# Variants of a minibinder against Cohaesibacter RimI

The target is the ribosomal protein S18 acetylase RimI from Cohaesibacter.

Target sequence: MCRKLPAIRYALAADIPDLQAIEVAAGSLFHKTPYSELALAPPLSAQTYETHFANKHPVFVAEIETNNEANQDQTRMVKAGFAVAAPLGEGLHLYELSVHKRDQGRGVGRALIKHVLTYAREKGFPCVTLTTYSDISWNGPFYRSAGFSILPTARANSELKTILQKEIDTGANAETRCIMHMDLARQ

Starting binder sequence: QLEEYIEVLQKNDRFHELFEEAQLAIIAGESPEDLEIWKEFSDEQKEKLLEMLEFNKEYYPSGPLPKN

Predicted structure:
């Protein structure tokens, strides 16, 4: 079905409640994992999004068509996922990438990460970085399949070390929360 | 306390569902009291839910843990 590919656009302030709802739904996927605190944690605040918008940080939303083949007359676009990125040191850091649990398996996460990478290349960032759980299939293994590799903490810059430590101090698992990166300067 | 609230969610799948629905209702400008699932819970459980929602506002002042 040719209309199943996500359409990616910049998020607007009016999108904030929908992004928050996506994040809550994505967090519920962790309920049965060792990281069930993510099912408790609130979404990013509206103030956080407004700060990103004021600083012109890229926030992307993915929209997909939900036209059911049995429902021949109702084509709807829904917001299925989003990504929040911002400069960090020399690179672009992906702070959040969430896909609604309802819309898993439809290529939304891959479309979002591909869009972030395209943005980073176009803006001249030498790399993209993120933090994630190495042992959750829609986390570390997903990013590895997209071309990211683990960056050992000892080799990370001070900005990345600070982000990772802040997450650990807030409750992230120190053994499995890791930094991943992709070098974009291949030429 | 964070550990207590995590344990409450882990032990009771139905209560976890209530908590998720309550967060979604609040985002939509609605009350957890209007949720169909709300009526299935005791007054004690309802009080615990509201306590946990208020904790979230205060515990994560610089932003939540990423779901990334």
């Amino acid at each position: 079905m040719c209309r199943k590919l996500p359409a990616i656009r910049y998020a607007l302030a009016a999108d904030i409640p929908d992004l928050q709802a996506i994040e809550v739904a994505a967090g519920s996927l962790f309920h049965k994992t060792p990281y069930s605190e993510l099912a408790l944690a609130p979404p990013l605040s509206a103030q956080t999004y407004e700060t990103h918008f004021a600083n012109k940080h890229p926030v992307f939303v993915a929209e997909i068509e939900t036209n059911n083949e049995a429902n021949q007359d109702q084509t709807r676009m829904v917001k299925a996922g989003f990504a929040v990125a911002a400069p960090l040191g020399e690179g672009l850091h992906l702070y959040e990438l969430s896909v609604h649990k309802r819309d898993q398996g439809r290529g939304v996460g891959r479309a979002l990460i591909k869009h972030v990478l395209t943005y980073a290349r176009e803006k001249g960032f030498p790399c993209v970085t993120l933090t994630t759980y190495s042992d959750i299939s829609w986390n570390g293994p997903f990013y590895r399949s997209a071309g990211f590799s683990i960056l050992p903490t000892a080799r990370a810059n001070s900005e990345l070390k600070t982000i990772l430590q802040k997450e650990i101090d807030t409750g992230a698992n120190a053994e499995t929360r890791c930094i991943m990166h992709m070098d974009l300067a291949r030429q | 306390q964070l550990e207590e609230y995590i344990e409450v969610l882990q032990k009771n799948d139905r209560f976890h569902e209530l908590f998720e629905e309550a967060q979604l209702a609040i985002i939509a400008g609605e009350s957890p009291e209007d949720l169909e699932i709300w009526k299935e819970f005791s007054d004690e459980q309802k009080e615990k839910l509201l306590e946990m929602l208020e904790f979230n506002k205060e515990y994560y002042p610089s932003g939540p843990l990423p779901k990334n």

Nothing here is measured: all structures and effects on binding are computed predictions.

## The first two helices and the C-terminal loop

Round 1 tests D13->N/F19->Y. In simulations of the complex, this variant binds far less favorably than the starting design, which remains the reference. In the reference, binder D13 forms a hydrogen bond with target H31 and a salt bridge with target K32, while binder F19 rests on target L40. Removing the charge or adding a hydroxyl beside leucine could be costly, but the variant cannot be placed reliably.

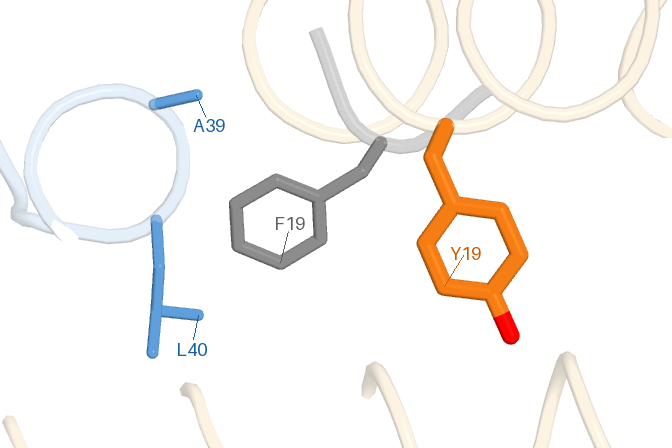
F19->Y near target A39 and L40, overlaid on the earlier pose, with the old side chain gray, the new one orange and target residues blue. In every panel, a dashed line is a polar contact in that particular model; some don't hold up in repeat predictions, and the text doesn't count them.

Round 2 tests Q10->K/G63->F. Binding is expected to increase greatly, and the variant becomes the reference. Binder K10 still lies against target S36, though without glutamine's hydrogen bond. Binder F63 meets target K166 and T170, where glycine has no lasting contact, and binder Y59 also engages target D169 and T170. This added surface plausibly helps, although neither mutation is tested alone.

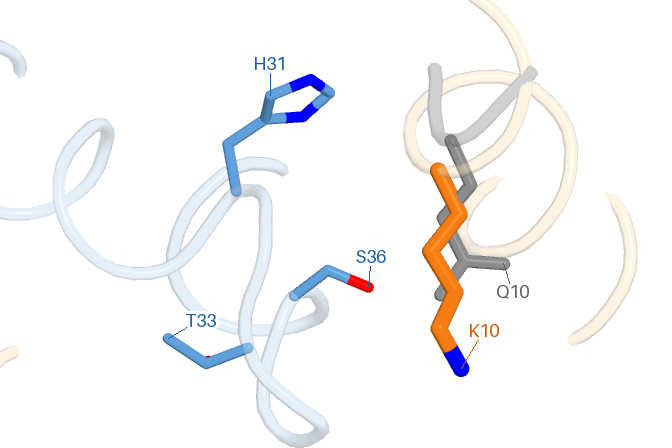
Q10->K beside target H31, T33 and S36.

Round 3 tests H16->F/S62->K. The modelled variant seems to bind more strongly, and both mutations are carried forward. Binder F16 keeps histidine's contacts with target S28 and H31 and adds A39, suggesting that a nonpolar ring suits this patch even as helix 1 loses some contacts. Binder position 62 has no stable partner before or after.

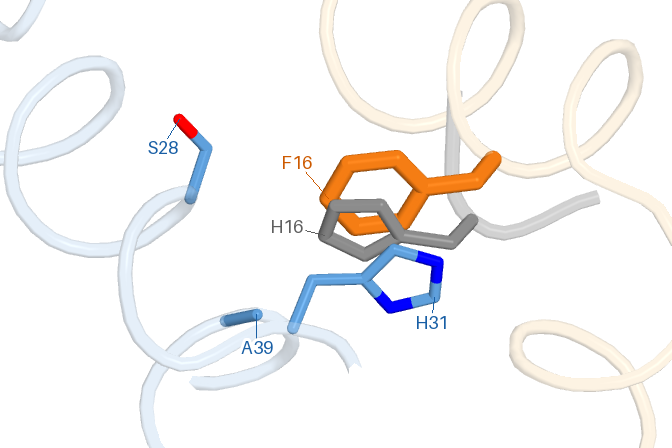
H16->F with target S28, H31 and A39.

Round 4 tests F16->H/P66->K. The pair is predicted to impair binding severely. Binder H16 retains target H31 but loses S28 and A39. Binder P66 grazes several target residues, including Y95 and E167, whereas lysine holds none. The penalty exceeds the gain in round 3, so losing proline's restraint on the loop may add to it.

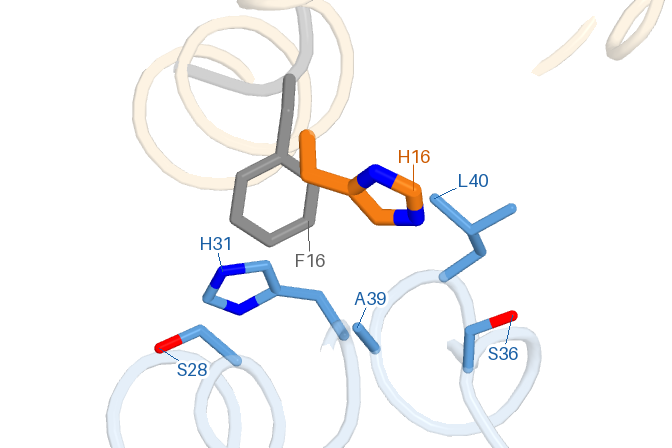
F16->H among target S28, H31, A39 and L40.

## The C-terminal loop with helices 2 and 4

Round 5 tests I27->N/P66->I. In simulations, the variant binds far less favorably than the reference. Binder I27 ordinarily sits against target P17 and Q20, a contact that polar asparagine may serve poorly, and the loop again loses P66. No dependable placement emerges, so both explanations are tentative.

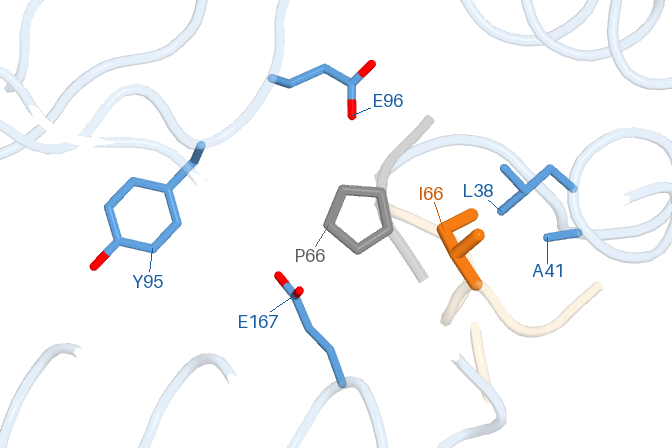
P66->I overlaid on the earlier pose, near target L38, Y95, E96 and E167.

Round 6 tests F63->Y/N68->A. Binding is expected to decrease relative to the reference. Binder N68 hydrogen-bonds to target Y143 and to the backbone of target L94 and T131. Alanine lacks the amide for these bonds and only brushes the site. Binder Y63 also sits more loosely on target T170, and binder K67 loses its salt bridge to target E23, so several losses may contribute.

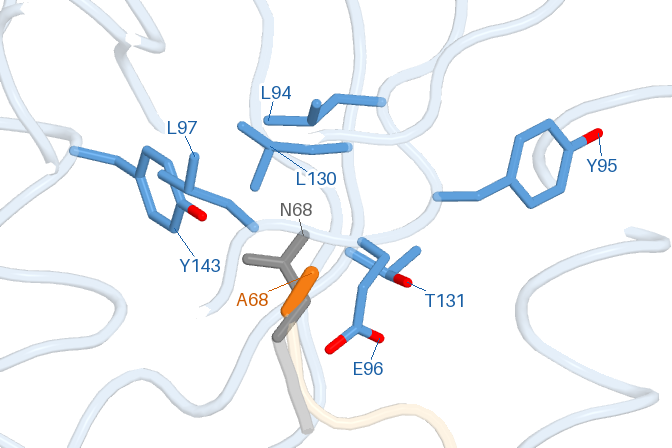
N68->A with target L94, E96, T131 and Y143.

Round 7 tests E20->D/N56->W. The modelled variant seems to bind much less strongly. Binder D20 keeps its charge but loses the salt bridge to target K101, presumably for lack of reach. Binder W56, like asparagine, bonds to the backbone of target L40 and touches target P42, so the contacts reveal no cost of its bulk.

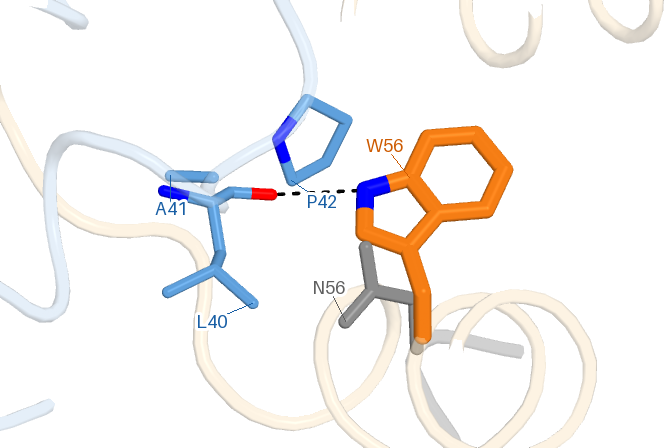
N56->W near target L40, A41 and P42, with the old binder overlaid on the new pose.

Round 8 tests Y59->R/F63->G. By prediction, the pair probably impairs binding. Binder R59 gains a hydrogen bond to the backbone of target T170, but G63 only skims that threonine. The new bond and added contacts elsewhere may not make up for removing two aromatic rings.

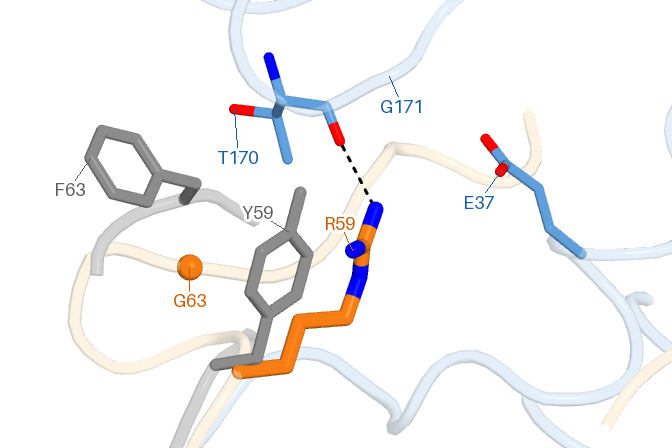
Y59->R/F63->G with target E37, T170 and G171.

Round 9 tests D13->T/K67->R. In simulations, the variant binds far less favorably, leaving the round 3 design as the reference. Binder T13 loses the salt bridge to target K32. Binder R67 preserves the one to target E23, but its hydrogen bonds to the target backbone shift from A41 and P42 to L38 and A41. As in round 1, a missing charge at binder position 13 is a plausible cause.

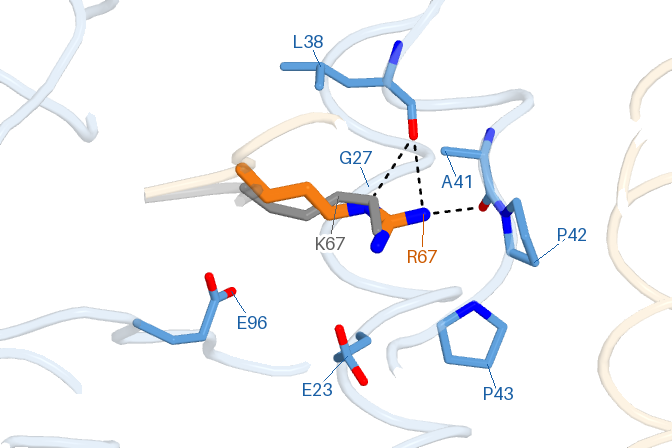
K67->R among target E23, G27, L38, A41 and P42.

## Helices 4 and 1

Round 10 tests N56->I/Y60->F. Binding is expected to increase, and this variant becomes the reference. Binder I56 gives up the hydrogen bond to the backbone of target L40 and makes only light contact. Binder F60 keeps target A41 and P42 and adds L40, while the backbone of binder P64 bonds to target T170. This nonpolar stretch of the target may prefer a ring without a hydroxyl.

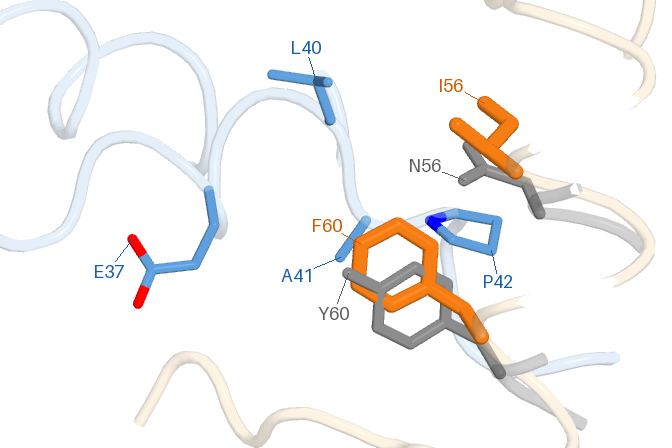
N56->I/Y60->F beside target L40, A41 and P42.

Round 11 tests Y5->F/I56->M. The modelled variant seems to bind less strongly than the reference. Either ring at binder position 5 only grazes target L40. Binder M56 settles against that leucine, while binder F60 loses it and P64 no longer rests on target T170. Methionine may compete with the neighboring ring, although gains in the loop leave the explanation uncertain.

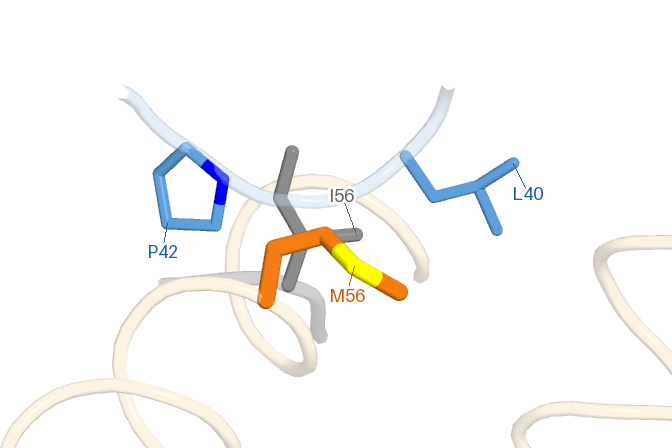
I56->M beside target L40 and P42.

Round 12 tests K10->M/F60->I. The pair is predicted to weaken binding sharply. Binder position 10 trades target K32 for H31. Binder I60 keeps just a glancing contact with target P42, where phenylalanine spans L40, A41 and P42. A shorter, branched side chain apparently cannot cover this surface, despite being hydrophobic.

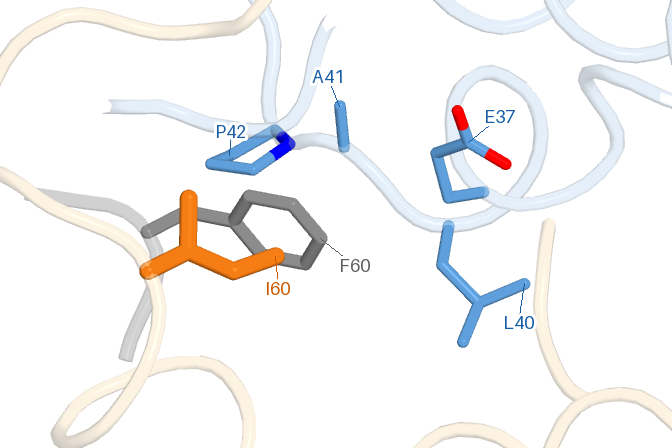
F60->I with target E37, L40, A41 and P42.

## The face of helix 2 and other contacts

Round 13 tests L9->V/I27->V. In simulations, the variant binds far less favorably than the reference. Binder V9 keeps target L40 and adds H31, while binder V27 exchanges target P17 for P43. The salt bridge from binder D13 to target K32 also disappears. Shortening both side chains may reseat the helices less favorably.

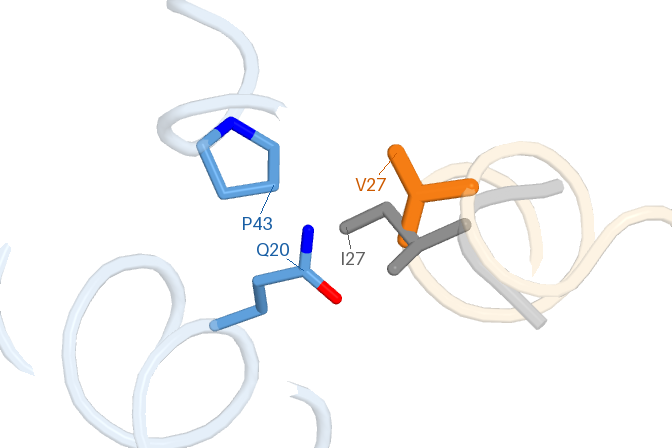
I27->V near target Q20 and P43, with the old binder overlaid on the new pose.

Round 14 tests F16->S/F63->I. Binding is expected to fall far below that of the reference. Binder S16 merely brushes target S28, leaving H31 and A39, and binder I63 loses the ring's light contact with target T170. Helix 2 also loses contacts with target V24 and K32, suggesting that a large side chain at position 16 helps seat the whole helix.

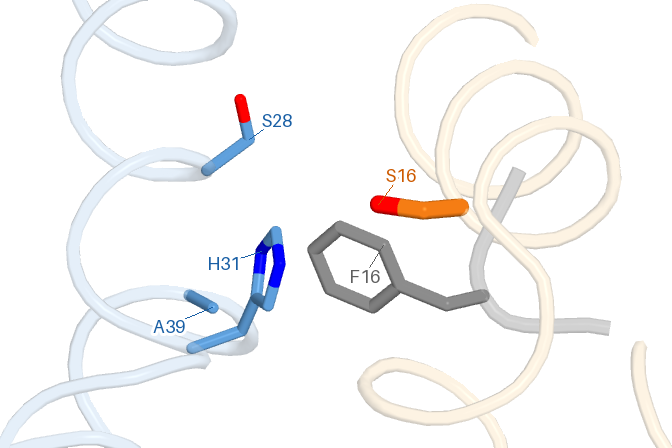
F16->S with target S28, H31 and A39.

Round 15 tests E20->I/L24->Y. The modelled variant seems to bind about as strongly as the reference, which is retained. Binder I20 gives up a hydrogen bond to target S28 and the salt bridge to target K101, but leans on target V24. Binder Y24 keeps leucine's partners, target A21 and V24. Nonpolar contact may offset the lost polar bonds, so this salt bridge appears replaceable.

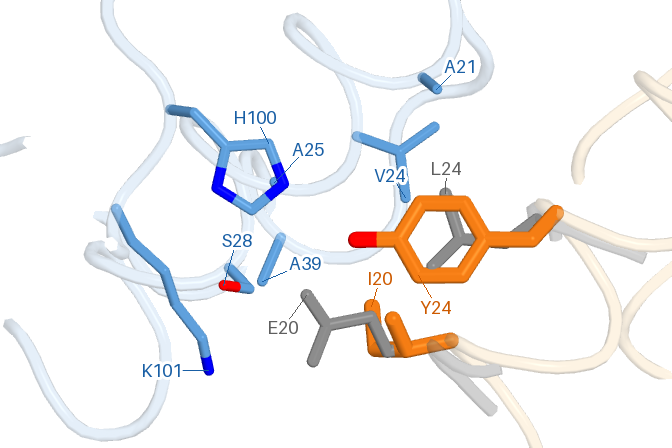
E20->I/L24->Y near target A21, V24, S28 and K101.

## The assembled interface

The best design overall comes from round 10 and carries Q10->K/H16->F/N56->I/Y60->F/S62->K/G63->F. It is predicted to bind far more favorably than the starting design, and its interface is modelled with confidence.

Final sequence: QLEEYIEVLKKNDRFFELFEEAQLAIIAGESPEDLEIWKEFSDEQKEKLLEMLEFIKEYFPKFPLPKN

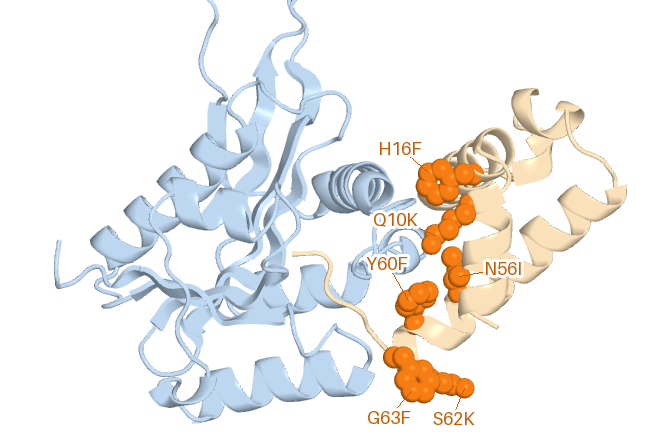
The final complex, with the target pale blue, the binder pale orange and side chains that differ from the start as orange spheres.

Because all mutations come in pairs, preferences at single positions are inferences. The predictions favor phenylalanine at binder position 16, against target S28, H31 and A39, and at binder position 60, across target L40, A41 and P42. They also lean toward phenylalanine at binder position 63, although its final contact is light. Nonpolar binder L9, F19 and I27 support these rings, and acidic D13 pairs with target K32. In the binder's loop, the favored residues are proline at 66, lysine at 67 facing target E23, and asparagine at 68 bonding to target Y143 and the backbone of target L94.

Binder position 20 appears to accept glutamate or, alongside Y24, isoleucine, and position 56 accommodates isoleucine alongside F60. The predictions argue against neutralizing binder D13, shrinking the phenylalanines, shortening L9 and I27 together, replacing P66 or removing the N68 amide. More tentatively, they disfavor aspartate at binder position 20 and long or bulky side chains at 56.